A methionine sits at the centre of this site, on a target helix, and an arginine stands at its edge where the helix gives way to a loop. Between them they pose the two problems any binder here must solve: covering a greasy, flexible side chain and answering a positive charge. The target is a DUF3168 domain-containing protein from Comamonadaceae, and the binder is a minibinder of 88 residues. Every structure and every outcome below is computed; none is measured in the laboratory.

Target sequence: MSLEADFTQLIMMLCPRITPDVADVGTQTPYVIWEQVGGTSLRFLDGTAADKRRAEIQFTVWHTTRGAANALMLQIEDLLCTSTATLQAQPLGGLGAGFDDADELKGAVMSFSIWGAR

Starting binder sequence: SNSSSSRSAEYIALLMEIFQEIQKIAAEIAEELKDSENIDFEEILKIVREKVYSKFPDVDLDDRMISLANAMIENNVQILVEELRARQ

Computed backbone of the complex, before any changes:
């Protein structure tokens, strides 16, 4: 199972509304969006693929209040960073604010370097 | 290290059991209230909390586990309530 499937399975326990890139029209808060913003692929000297890679993933939590958005994002951080049995995640900086096209939603943004299954 | 990995696996396994119980309870409530005109978030939240914690009463939970379990319950109840209200 890929590292993307692994972190999705973990985060679904906190918020089942998790999708890559964009949410479906009409998705109610809270929801989580993720986007890969970088990463590293590993190859052996004979050109074969390693069984692991590193992805840099940005998560955005959309919620109704700043406090709720921040709390859910920090819970996601805590869950990802303590789930060492399946993947290894480290924050790239701290909690940031996301901007939403809708005036009523608050975004909490955090990026992670995640090592896991190719 | 090894001890940390073992505790992480047990921690996540317990969270997954709690999540599975929440999903079961949510399905039961959805069936009970499928024709209801009055959907009250606080009443449903109270019911789900009581049922979940009755299943896991003597687990030695640290503050982080309790916080994550409460977040799981609240977020999933919010989704259940929104889905029930959308059927109106």
């Amino acid at each position: 199972m890929s590292l993307e499937a692994d972190f999705t399975q973990l985060i679904m326990m906190l918020c089942p509304r998790i999708t890559p890139d964009v949410a479906d029209v009409g998705t109610q808060t809270p929801y989580v969006i993720w986007e890969q913003v970088g990463g590293t692929s590993l190859r052996f000297l004979d050109g074969t693929a390693a069984d692991k890679r590193r992805a840099e993933i940005q998560f955005t939590v959309w919620h109704t209040t700043r406090g709720a958005a921040n709390a859910l994002m920090l819970q996601i951080e805590d869950l990802l960073c303590t789930s060492t049995a399946t993947l290894q995640a480290q924050p790239l900086g701290g909690l940031g604010a996301g901007f939403d096209d809708a005036d009523e939603l608050k975004g909490a943004v955090m990026s992670f370097s995640i090592w896991g299954a190719r | 290290s090894n001890s940390s990995s073992s505790r992480s696996a047990e921690y996540i396994a317990l969270l997954m059991e709690i999540f599975q119980e929440i999903q079961k309870i949510a399905a039961e409530i959805a069936e009970e209230l499928k024709d209801s005109e009055n959907i009250d978030f606080e009443e449903i939240l109270k019911i789900v909390r009581e049922k979940v914690y009755s299943k896991f009463p003597d687990v030695d939970l640290d503050d982080r586990m309790i916080s994550l379990a409460n977040a799981m319950i609240e977020n999933n109840v919010q989704i259940l309530v929104e889905e029930l209200r959308a059927r109106q």

The methionine is target Met13 and the arginine is target Arg17. The starting binder meets them with two helices. On helix 1, Leu15, Met16 and Phe19 pack against Met13, Ile12 covers target Leu10 and Ser83, and Ser8 hydrogen-bonds to the backbone of target Thr82 and Thr84. On helix 4, Met72 packs on Met13 and Leu14, Leu68 on Leu14 and Gln75, and Ala71 on Gln75. Further along, Ile79 rests on Pro16 and Arg17, and Glu82 forms a salt bridge with Arg17. Each mutant is compared with the incumbent, the best design so far.

### Mutant 1: Gln78Phe/Glu83Asp

The Gln78Phe/Glu83Asp variant of the binder is predicted to gain affinity, by a large margin. Both positions lie on helix 4. Gln78 has only marginal contact with target Pro30 and His63, whereas Phe78 packs on both. Glu83 has no lasting partner, whereas Asp83 forms a salt bridge with target Arg17. A plausible reason is that an aromatic ring suits a proline and a histidine better than an amide does. The two substitutions arrive together, so neither can claim the gain alone. Both are carried forward.

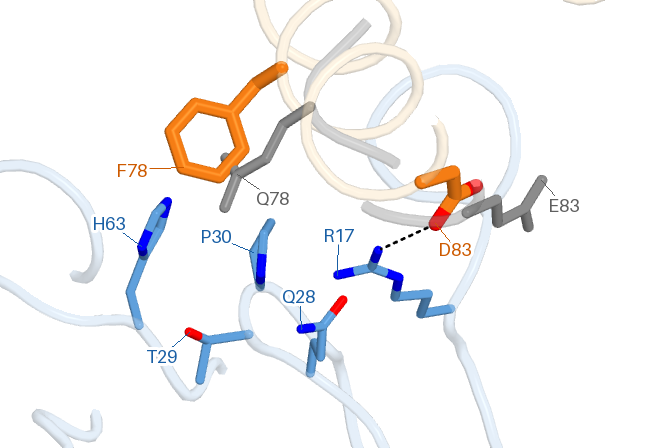
Binder substitutions Gln78Phe and Glu83Asp near target Arg17, Pro30 and His63, with the old side chains in gray, the new ones in orange and the target's residues in blue. In every panel, a dashed line is a polar contact in that particular model; a bond that most other predictions lack is treated as absent in the text.

### Mutant 2: Tyr11Ile/Arg64Lys/Glu82Gln

Following Tyr11Ile/Arg64Lys/Glu82Gln, this binder will, by prediction, bind the target more tightly. On helix 1, Tyr11 has no steady contact and Ile11 only grazes target Thr82. On helix 4, Arg64 packs on Thr82, while Lys64 moves to target Asp78 and forms a salt bridge with it. Glu82 gives up its salt bridge with Arg17; Gln82 instead hydrogen-bonds to Arg17 and to the backbone of target Thr29. The gain may reflect Gln82 finding two polar partners while Asp83 still supplies a negative charge for Arg17. All three substitutions join the incumbent, their separate shares unknown.

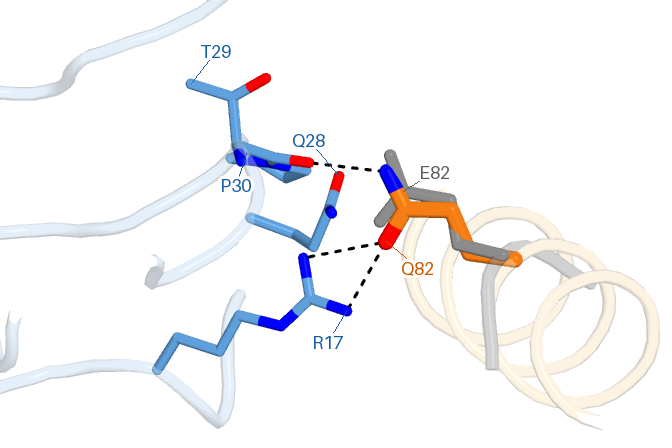
Binder substitution Glu82Gln beside target Arg17, Gln28, Thr29 and Pro30.

### Mutant 3: Phe19Val/Phe78Trp/Ile79Glu

It is Phe19Val/Phe78Trp/Ile79Glu that is being evaluated, and the resulting binder is modelled as a far looser binder of the target than the incumbent. Val19, on helix 1, still packs on Met13. On helix 4, Trp78 loses the steady contact that Phe78 makes with Pro30 and His63. Glu79 keeps its packing on Pro16 and gains a salt bridge with Arg17, but Gln82 drops its hydrogen bonds to Arg17 and the Thr29 backbone, and Asn76 drops one to the Met13 backbone. The larger indole of Trp78 may simply not fit where the phenyl ring does. The incumbent stands.

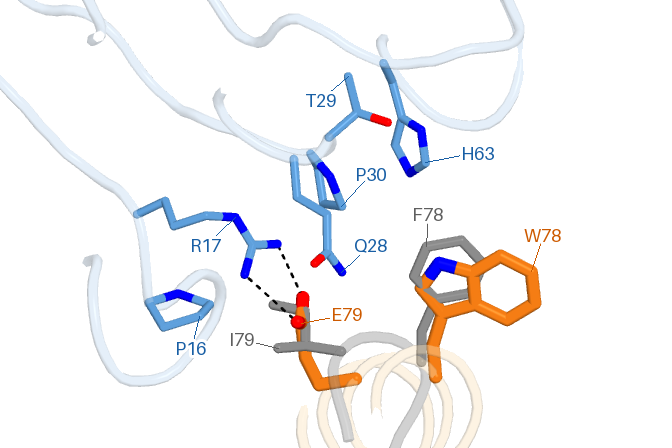
Binder substitutions Phe78Trp and Ile79Glu near target Pro16, Arg17, Pro30 and His63.

### Mutant 4: Leu68Tyr/Ala71Val/Met72Glu

Logged Leu68Tyr/Ala71Val/Met72Glu. Predicted affinity for the target: worsened, and by a wide margin. All three positions face the target from the middle of helix 4. In the incumbent, Leu68 packs on Leu14, Gln75 and target Leu79, Ala71 on Gln75, and Met72 on Met13 and Leu14. The model finds no dependable placement for the mutant, so its new contacts cannot be read. One likely contributor is the charge of Glu72, set against two hydrophobic target residues. The incumbent is unchanged.

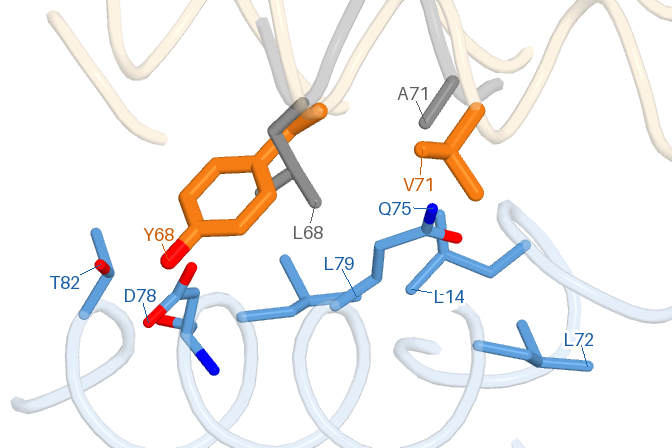
Binder substitutions Leu68Tyr and Ala71Val, laid onto the earlier design's pose, near target Leu14, Gln75 and Leu79.

### Mutant 5: Met72Tyr/Gln82Thr

With Met72Tyr/Gln82Thr, the binder is computed to hold the target much less firmly. Met72 covers Met13 and Leu14 from the centre of helix 4, and Gln82, further along, hydrogen-bonds to Arg17 and the Thr29 backbone. Again the variant has no trustworthy pose, so the fate of these contacts is unknown. Tyrosine is bulkier and more polar than methionine, which may suit this greasy pair poorly, though the loss of Gln82 could matter as much. Neither substitution is kept.

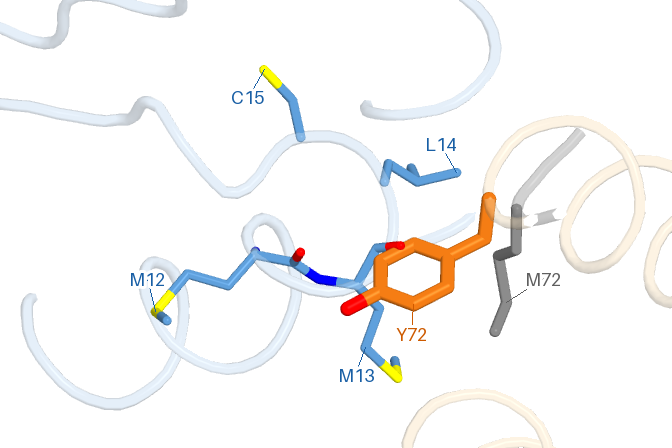
Binder substitution Met72Tyr, laid onto the earlier design's pose, near target Met13 and Leu14.

### Mutant 6: Leu15Ile/Ala71Leu

The Leu15Ile/Ala71Leu variant of the binder is predicted to lose affinity, heavily. Leu15 packs on Met13 from helix 1, and Ala71 packs on Gln75 from helix 4. Both replacements remain hydrophobic, yet no reliable arrangement of the complex emerges. The extra bulk of Leu71 may crowd a spot that alanine fills neatly, but the contacts cannot confirm this, nor separate it from the change at 15. The incumbent keeps Leu15 and Ala71.

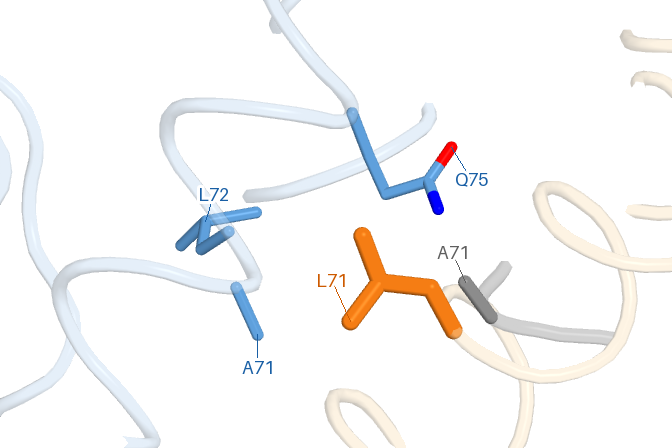
Binder substitution Ala71Leu near target Ala71, Leu72 and Gln75.

### Mutant 7: Ser6Trp/Ser8Thr/Leu15Gln

Following Ser6Trp/Ser8Thr/Leu15Gln, this binder will, by prediction, bind the target far less tightly. All three sit on helix 1. Position 6 has no steady contact before or after. Ser8 hydrogen-bonds to Thr84 and to the backbone of Thr82 and Thr84; Thr8 packs on Thr84 and target Ala85 instead. Gln15 still packs on Met13, but its polar amide is probably a poorer match there than leucine. Contacts also vanish nearby: Ile12 leaves Leu10, Lys64 leaves Asp78 and Met65 leaves Thr82. Nothing is carried forward.

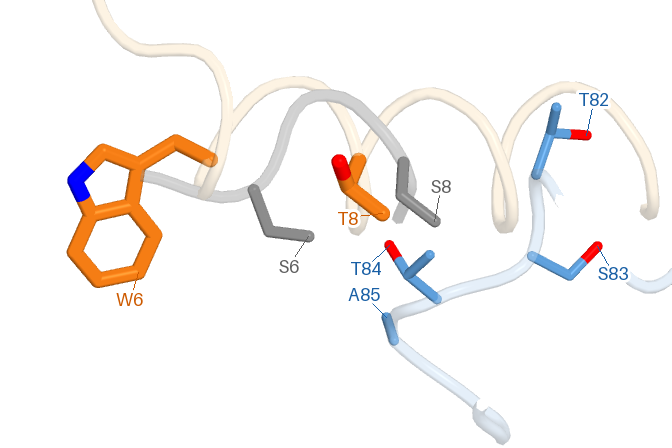
Binder substitutions Ser6Trp and Ser8Thr near target Thr82, Thr84 and Ala85.

### Mutant 8: Ser8Pro/Met65Phe/Phe78Met

It is Ser8Pro/Met65Phe/Phe78Met that is being evaluated, and the resulting binder is modelled as a looser binder of the target than the incumbent. Pro8 loses the hydrogen bonds of Ser8 and merely brushes Thr82 and Thr84. On helix 4, Phe65 gives up the packing of Met65 on Thr82, while Met78 still packs on Pro30 and His63. Leu68 also loses Leu14, and Asp83 its salt bridge with Arg17. Proline's inability to offer a side-chain hydrogen bond explains the change at 8, but not necessarily the whole loss. The incumbent remains.

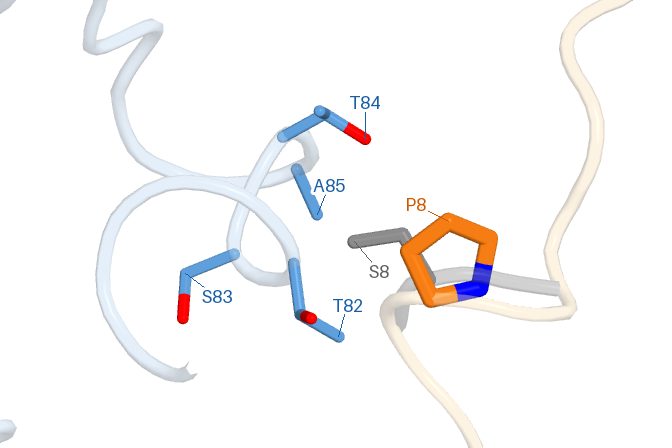
Binder substitution Ser8Pro near target Thr82 and Thr84.

### Mutant 9: Leu68Tyr/Gln82Val

Logged Leu68Tyr/Gln82Val. Predicted affinity for the target: worsened, again substantially. Tyr68 does find partners, hydrogen-bonding to Asp78 and Thr82 and packing on Asp78 and Leu79, but it leaves Leu14 and Gln75. Val82 packs on target Gln28 and loses the hydrogen bonds to Arg17 and the Thr29 backbone, which its hydrocarbon side chain cannot make. The whole pose shifts, and Ser8, Lys64 and Met65 each lose a contact. New hydrogen bonds at 68 evidently do not rescue the pair in the model. Neither substitution is retained.

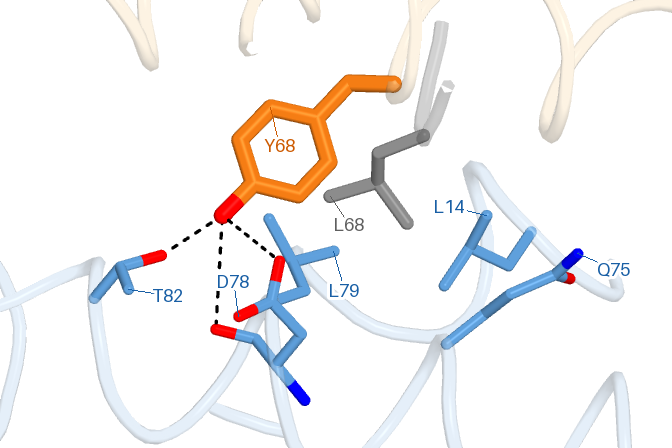
Binder substitution Leu68Tyr near target Leu14, Gln75, Asp78, Leu79 and Thr82.

### Mutant 10: Lys64Arg/Leu68Phe/Ala71Gly

With Lys64Arg/Leu68Phe/Ala71Gly, the binder is computed to hold the target far less firmly. Along helix 4, Arg64 still packs on Asp78 but loses the salt bridge made by Lys64. Phe68 packs on Asp78 and Leu79, gains a hydrogen bond from its own backbone to Gln75, and leaves Leu14. Gly71 scarcely meets Gln75, as expected of a residue with no side chain. Met65 also lets go of Thr82. Which change costs most cannot be told, and the incumbent is unaltered.

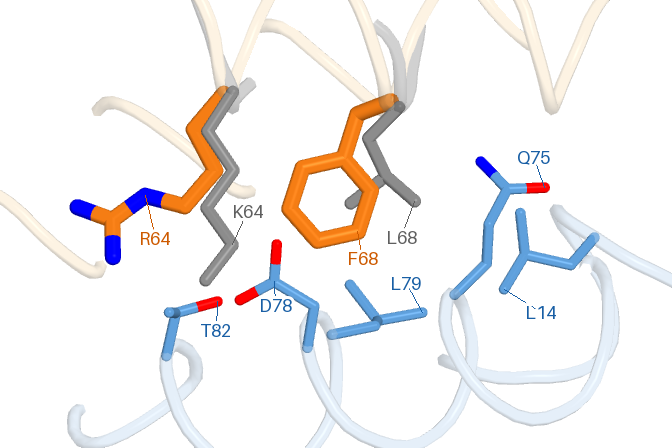
Binder substitutions Lys64Arg and Leu68Phe near target Leu14, Gln75, Asp78 and Leu79.

### Mutant 11: Ser8Gly/Glu42Asp/Met72Ile

The Ser8Gly/Glu42Asp/Met72Ile variant of the binder is predicted to gain affinity. Gly8 gives up the hydrogen bonds of Ser8 and makes only fleeting contact with Thr82, Ser83 and Thr84. Position 42, on helix 2, has no steady contact either way. Ile72 packs on Met13 and Leu14 just as Met72 does. Around them, Ile12 trades Ser83 for Thr82, and Lys64 shifts its packing from Asp78 to Thr82, adding a hydrogen bond there, while Met65 loses Thr82. The contacts do not clearly explain the gain. All three substitutions enter the incumbent.

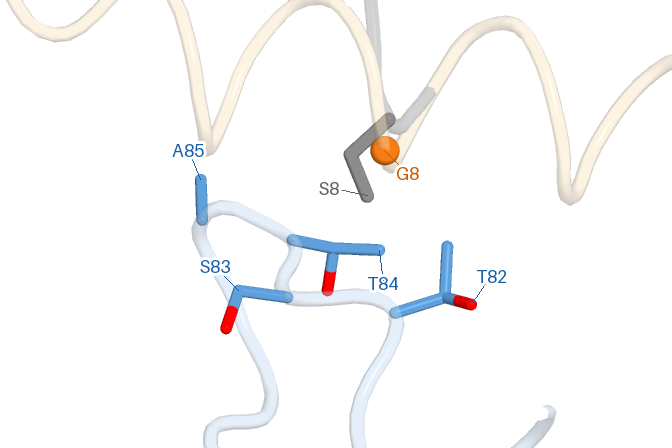
Binder substitution Ser8Gly near target Thr82, Ser83 and Thr84.

### Mutant 12: Ala9Ser/Met16Glu/Asn75Ser

Following Ala9Ser/Met16Glu/Asn75Ser, this binder will, by prediction, bind the target far less tightly. On helix 1, Ser9 gains a backbone-to-backbone hydrogen bond with Ser83, while Glu16 keeps Met13 but loses target Gln9. On helix 4, Ser75 still packs on Leu14 but no longer hydrogen-bonds to the target's Gln75, and Lys64 loses its hydrogen bond to Thr82. A charged Glu16 beside Met13 is a likely liability, though not an isolated one. The incumbent holds.

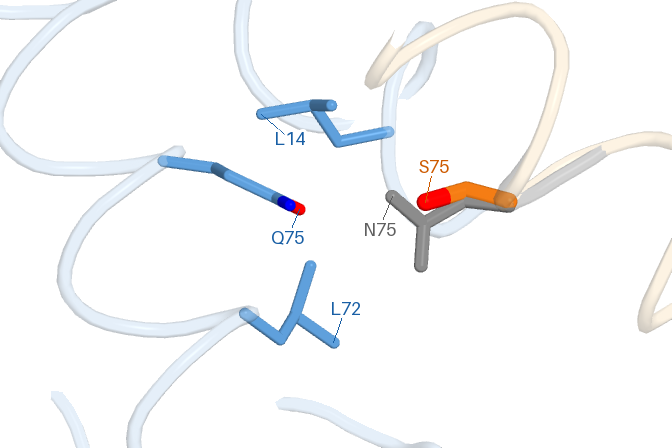
Binder substitution Asn75Ser near target Leu14 and Gln75.

### Mutant 13: Ser5Gly/Phe19Tyr/Ile72Lys

It is Ser5Gly/Phe19Tyr/Ile72Lys that is being evaluated, and the resulting binder is modelled as a far looser binder of the target than the incumbent. In the incumbent, Ser5 packs on Thr84 and Phe19 on Met13, both from helix 1, while Ile72 covers Met13 and Leu14 from helix 4. The mutant's pose is too uncertain to show what replaces these contacts. The positive charge of Lys72 is poorly matched to two hydrophobic partners and may weigh heavily. No substitution is kept.

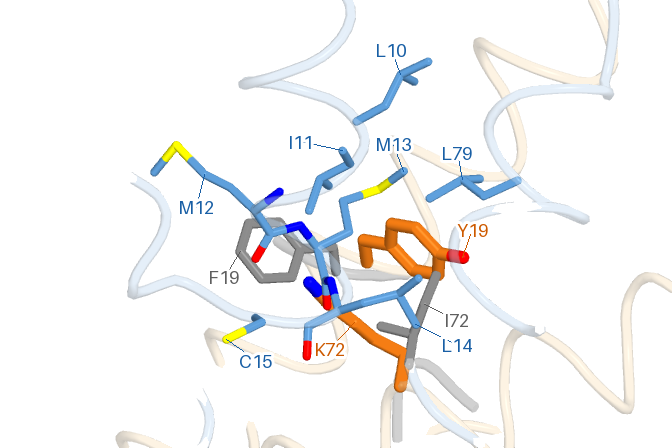
Binder substitutions Phe19Tyr and Ile72Lys, laid onto the earlier design's pose, near target Met13 and Leu14.

### Mutant 14: Ser5Gln/Gly8Leu

Logged Ser5Gln/Gly8Leu. Predicted affinity for the target: worsened. Near the start of helix 1, Gln5 exchanges packing on Thr84 for a hydrogen bond to its backbone. Leu8 touches Thr82 and Thr84 only lightly, hardly more than Gly8 does. Phe19 gains target Met12 and Ile79 gains Arg17, but Ile11 and Lys64 lose contacts with Thr82, and Asn75 loses Leu14. A large hydrophobic side chain at 8 seems to find little to cover. The incumbent stays.

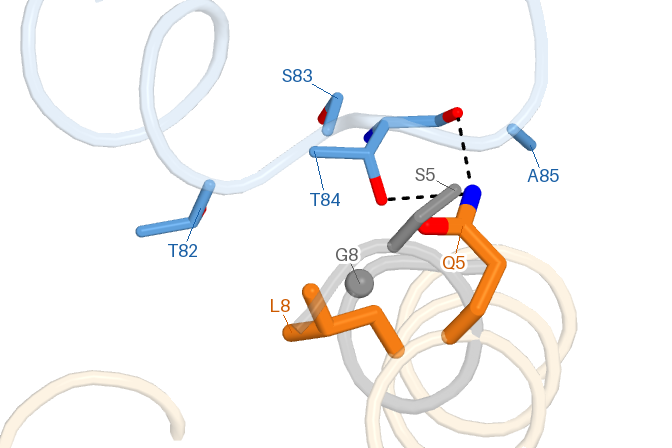
Binder substitutions Ser5Gln and Gly8Leu near target Thr82, Ser83 and Thr84.

### Mutant 15: Ser4Gly/Phe19Val

With Ser4Gly/Phe19Val, the binder is computed to hold the target far less firmly. Ser4 only skims Ser83, and Gly4 has no steady contact. Val19 still packs on Met13, but it is smaller than phenylalanine and probably covers less of it. Elsewhere there are gains, Met65 on Thr82 and Ile79 on Arg17, and losses, with Ile11, Ile12 and Lys64 all giving up contacts with Thr82. Ser4 contributes so little contact that suspicion falls on position 19, without proof. The incumbent retains Phe19.

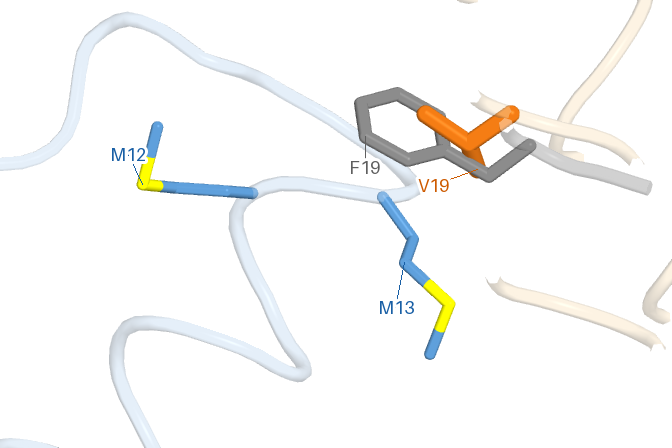
Binder substitution Phe19Val near target Met12 and Met13.

### Mutant 16: Ala9Gly/Leu15Asp/Ala71Lys

The Ala9Gly/Leu15Asp/Ala71Lys variant of the binder is predicted to lose affinity, severely. Ala9 makes slight contact with Ser83 and Thr84, Leu15 packs on Met13, and Ala71 packs on Gln75. With all three replaced, the model cannot settle on a binding arrangement. Asp15 would put a negative charge where leucine meets a methionine, a probable cause among several. The incumbent is untouched.

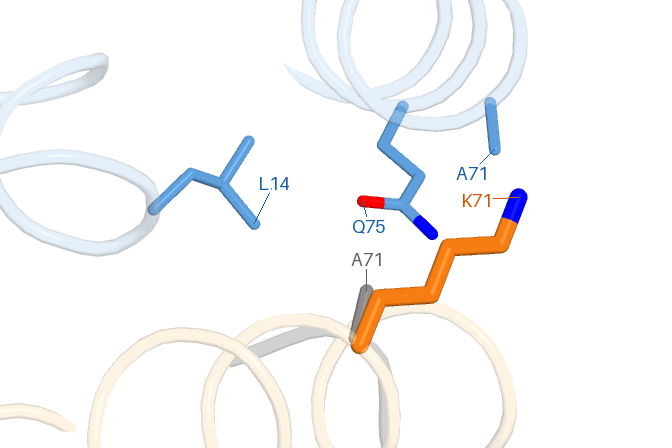
Binder substitution Ala71Lys, laid onto the earlier design's pose, near target Leu14 and Gln75.

### Mutant 17: Ile79Asp/Gln82Glu

Following Ile79Asp/Gln82Glu, this binder will, by prediction, bind the target about as tightly as the incumbent. On helix 4, Asp79 swaps the packing of Ile79 on Pro16 for a salt bridge with Arg17. Glu82 loses everything Gln82 has: the hydrogen bonds to Arg17 and the Thr29 backbone, and the packing on Gln28. The new charge pairing at 79 may offset those losses. With no gain to justify a change, the incumbent keeps Ile79 and Gln82.

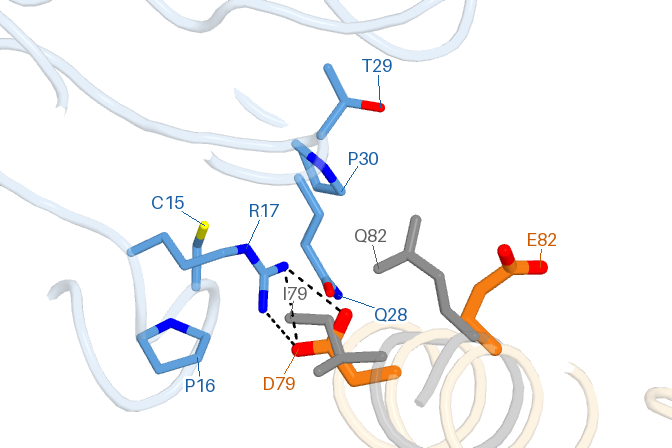
Binder substitutions Ile79Asp and Gln82Glu near target Pro16, Arg17, Gln28 and Thr29.

### The best design

The best design overall is the Ser8Gly/Glu42Asp/Met72Ile mutant, which also carries Gln78Phe, Glu83Asp, Tyr11Ile, Arg64Lys and Glu82Gln. It is predicted to bind far more tightly than the starting design, and its modelled interface is confident.

Final binder sequence: SNSSSSRGAEIIALLMEIFQEIQKIAAEIAEELKDSENIDFDEILKIVREKVYSKFPDVDLDDKMISLANAIIENNVFILVQDLRARQ

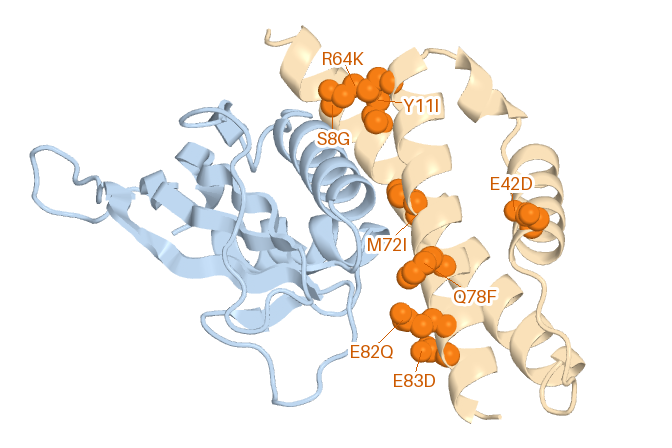
The whole final complex, with the target in pale blue, the binder in pale orange and the side chains that differ from the start as orange spheres.

### What this target wants from a binder

Every mutant combines substitutions, so these lessons are leanings. The predictions favor a hydrophobic centre around Met13 and Leu14: leucine at 15, methionine at 16, phenylalanine at 19 and isoleucine at 72. Charge at 15, 16 or 72 appears only in mutants that fare far worse, as do tyrosine at 19 or 72 and valine at 19. Leucine at 68 and alanine at 71 also look worth keeping, since every replacement tried there accompanies a large loss.

At the edge, the predictions favor phenylalanine at 78 against Pro30 and His63. Methionine keeps that packing, though in a weaker mutant, and tryptophan loses it. Arg17 calls for polar or acidic partners: aspartate at 83 with glutamine at 82, or possibly aspartate at 79 with glutamate at 82. Lysine at 64 suits the Asp78 and Thr82 region.

Near Thr82 to Thr84, the start of helix 1 seems to need little from position 8. Glycine belongs to the best design despite losing serine's hydrogen bonds, while threonine, proline and leucine all appear in weaker mutants. The broad advice is to keep the centre greasy and well fitted, place polar groups around Arg17, and avoid trading a snug side chain for a larger or charged one merely to gain a contact.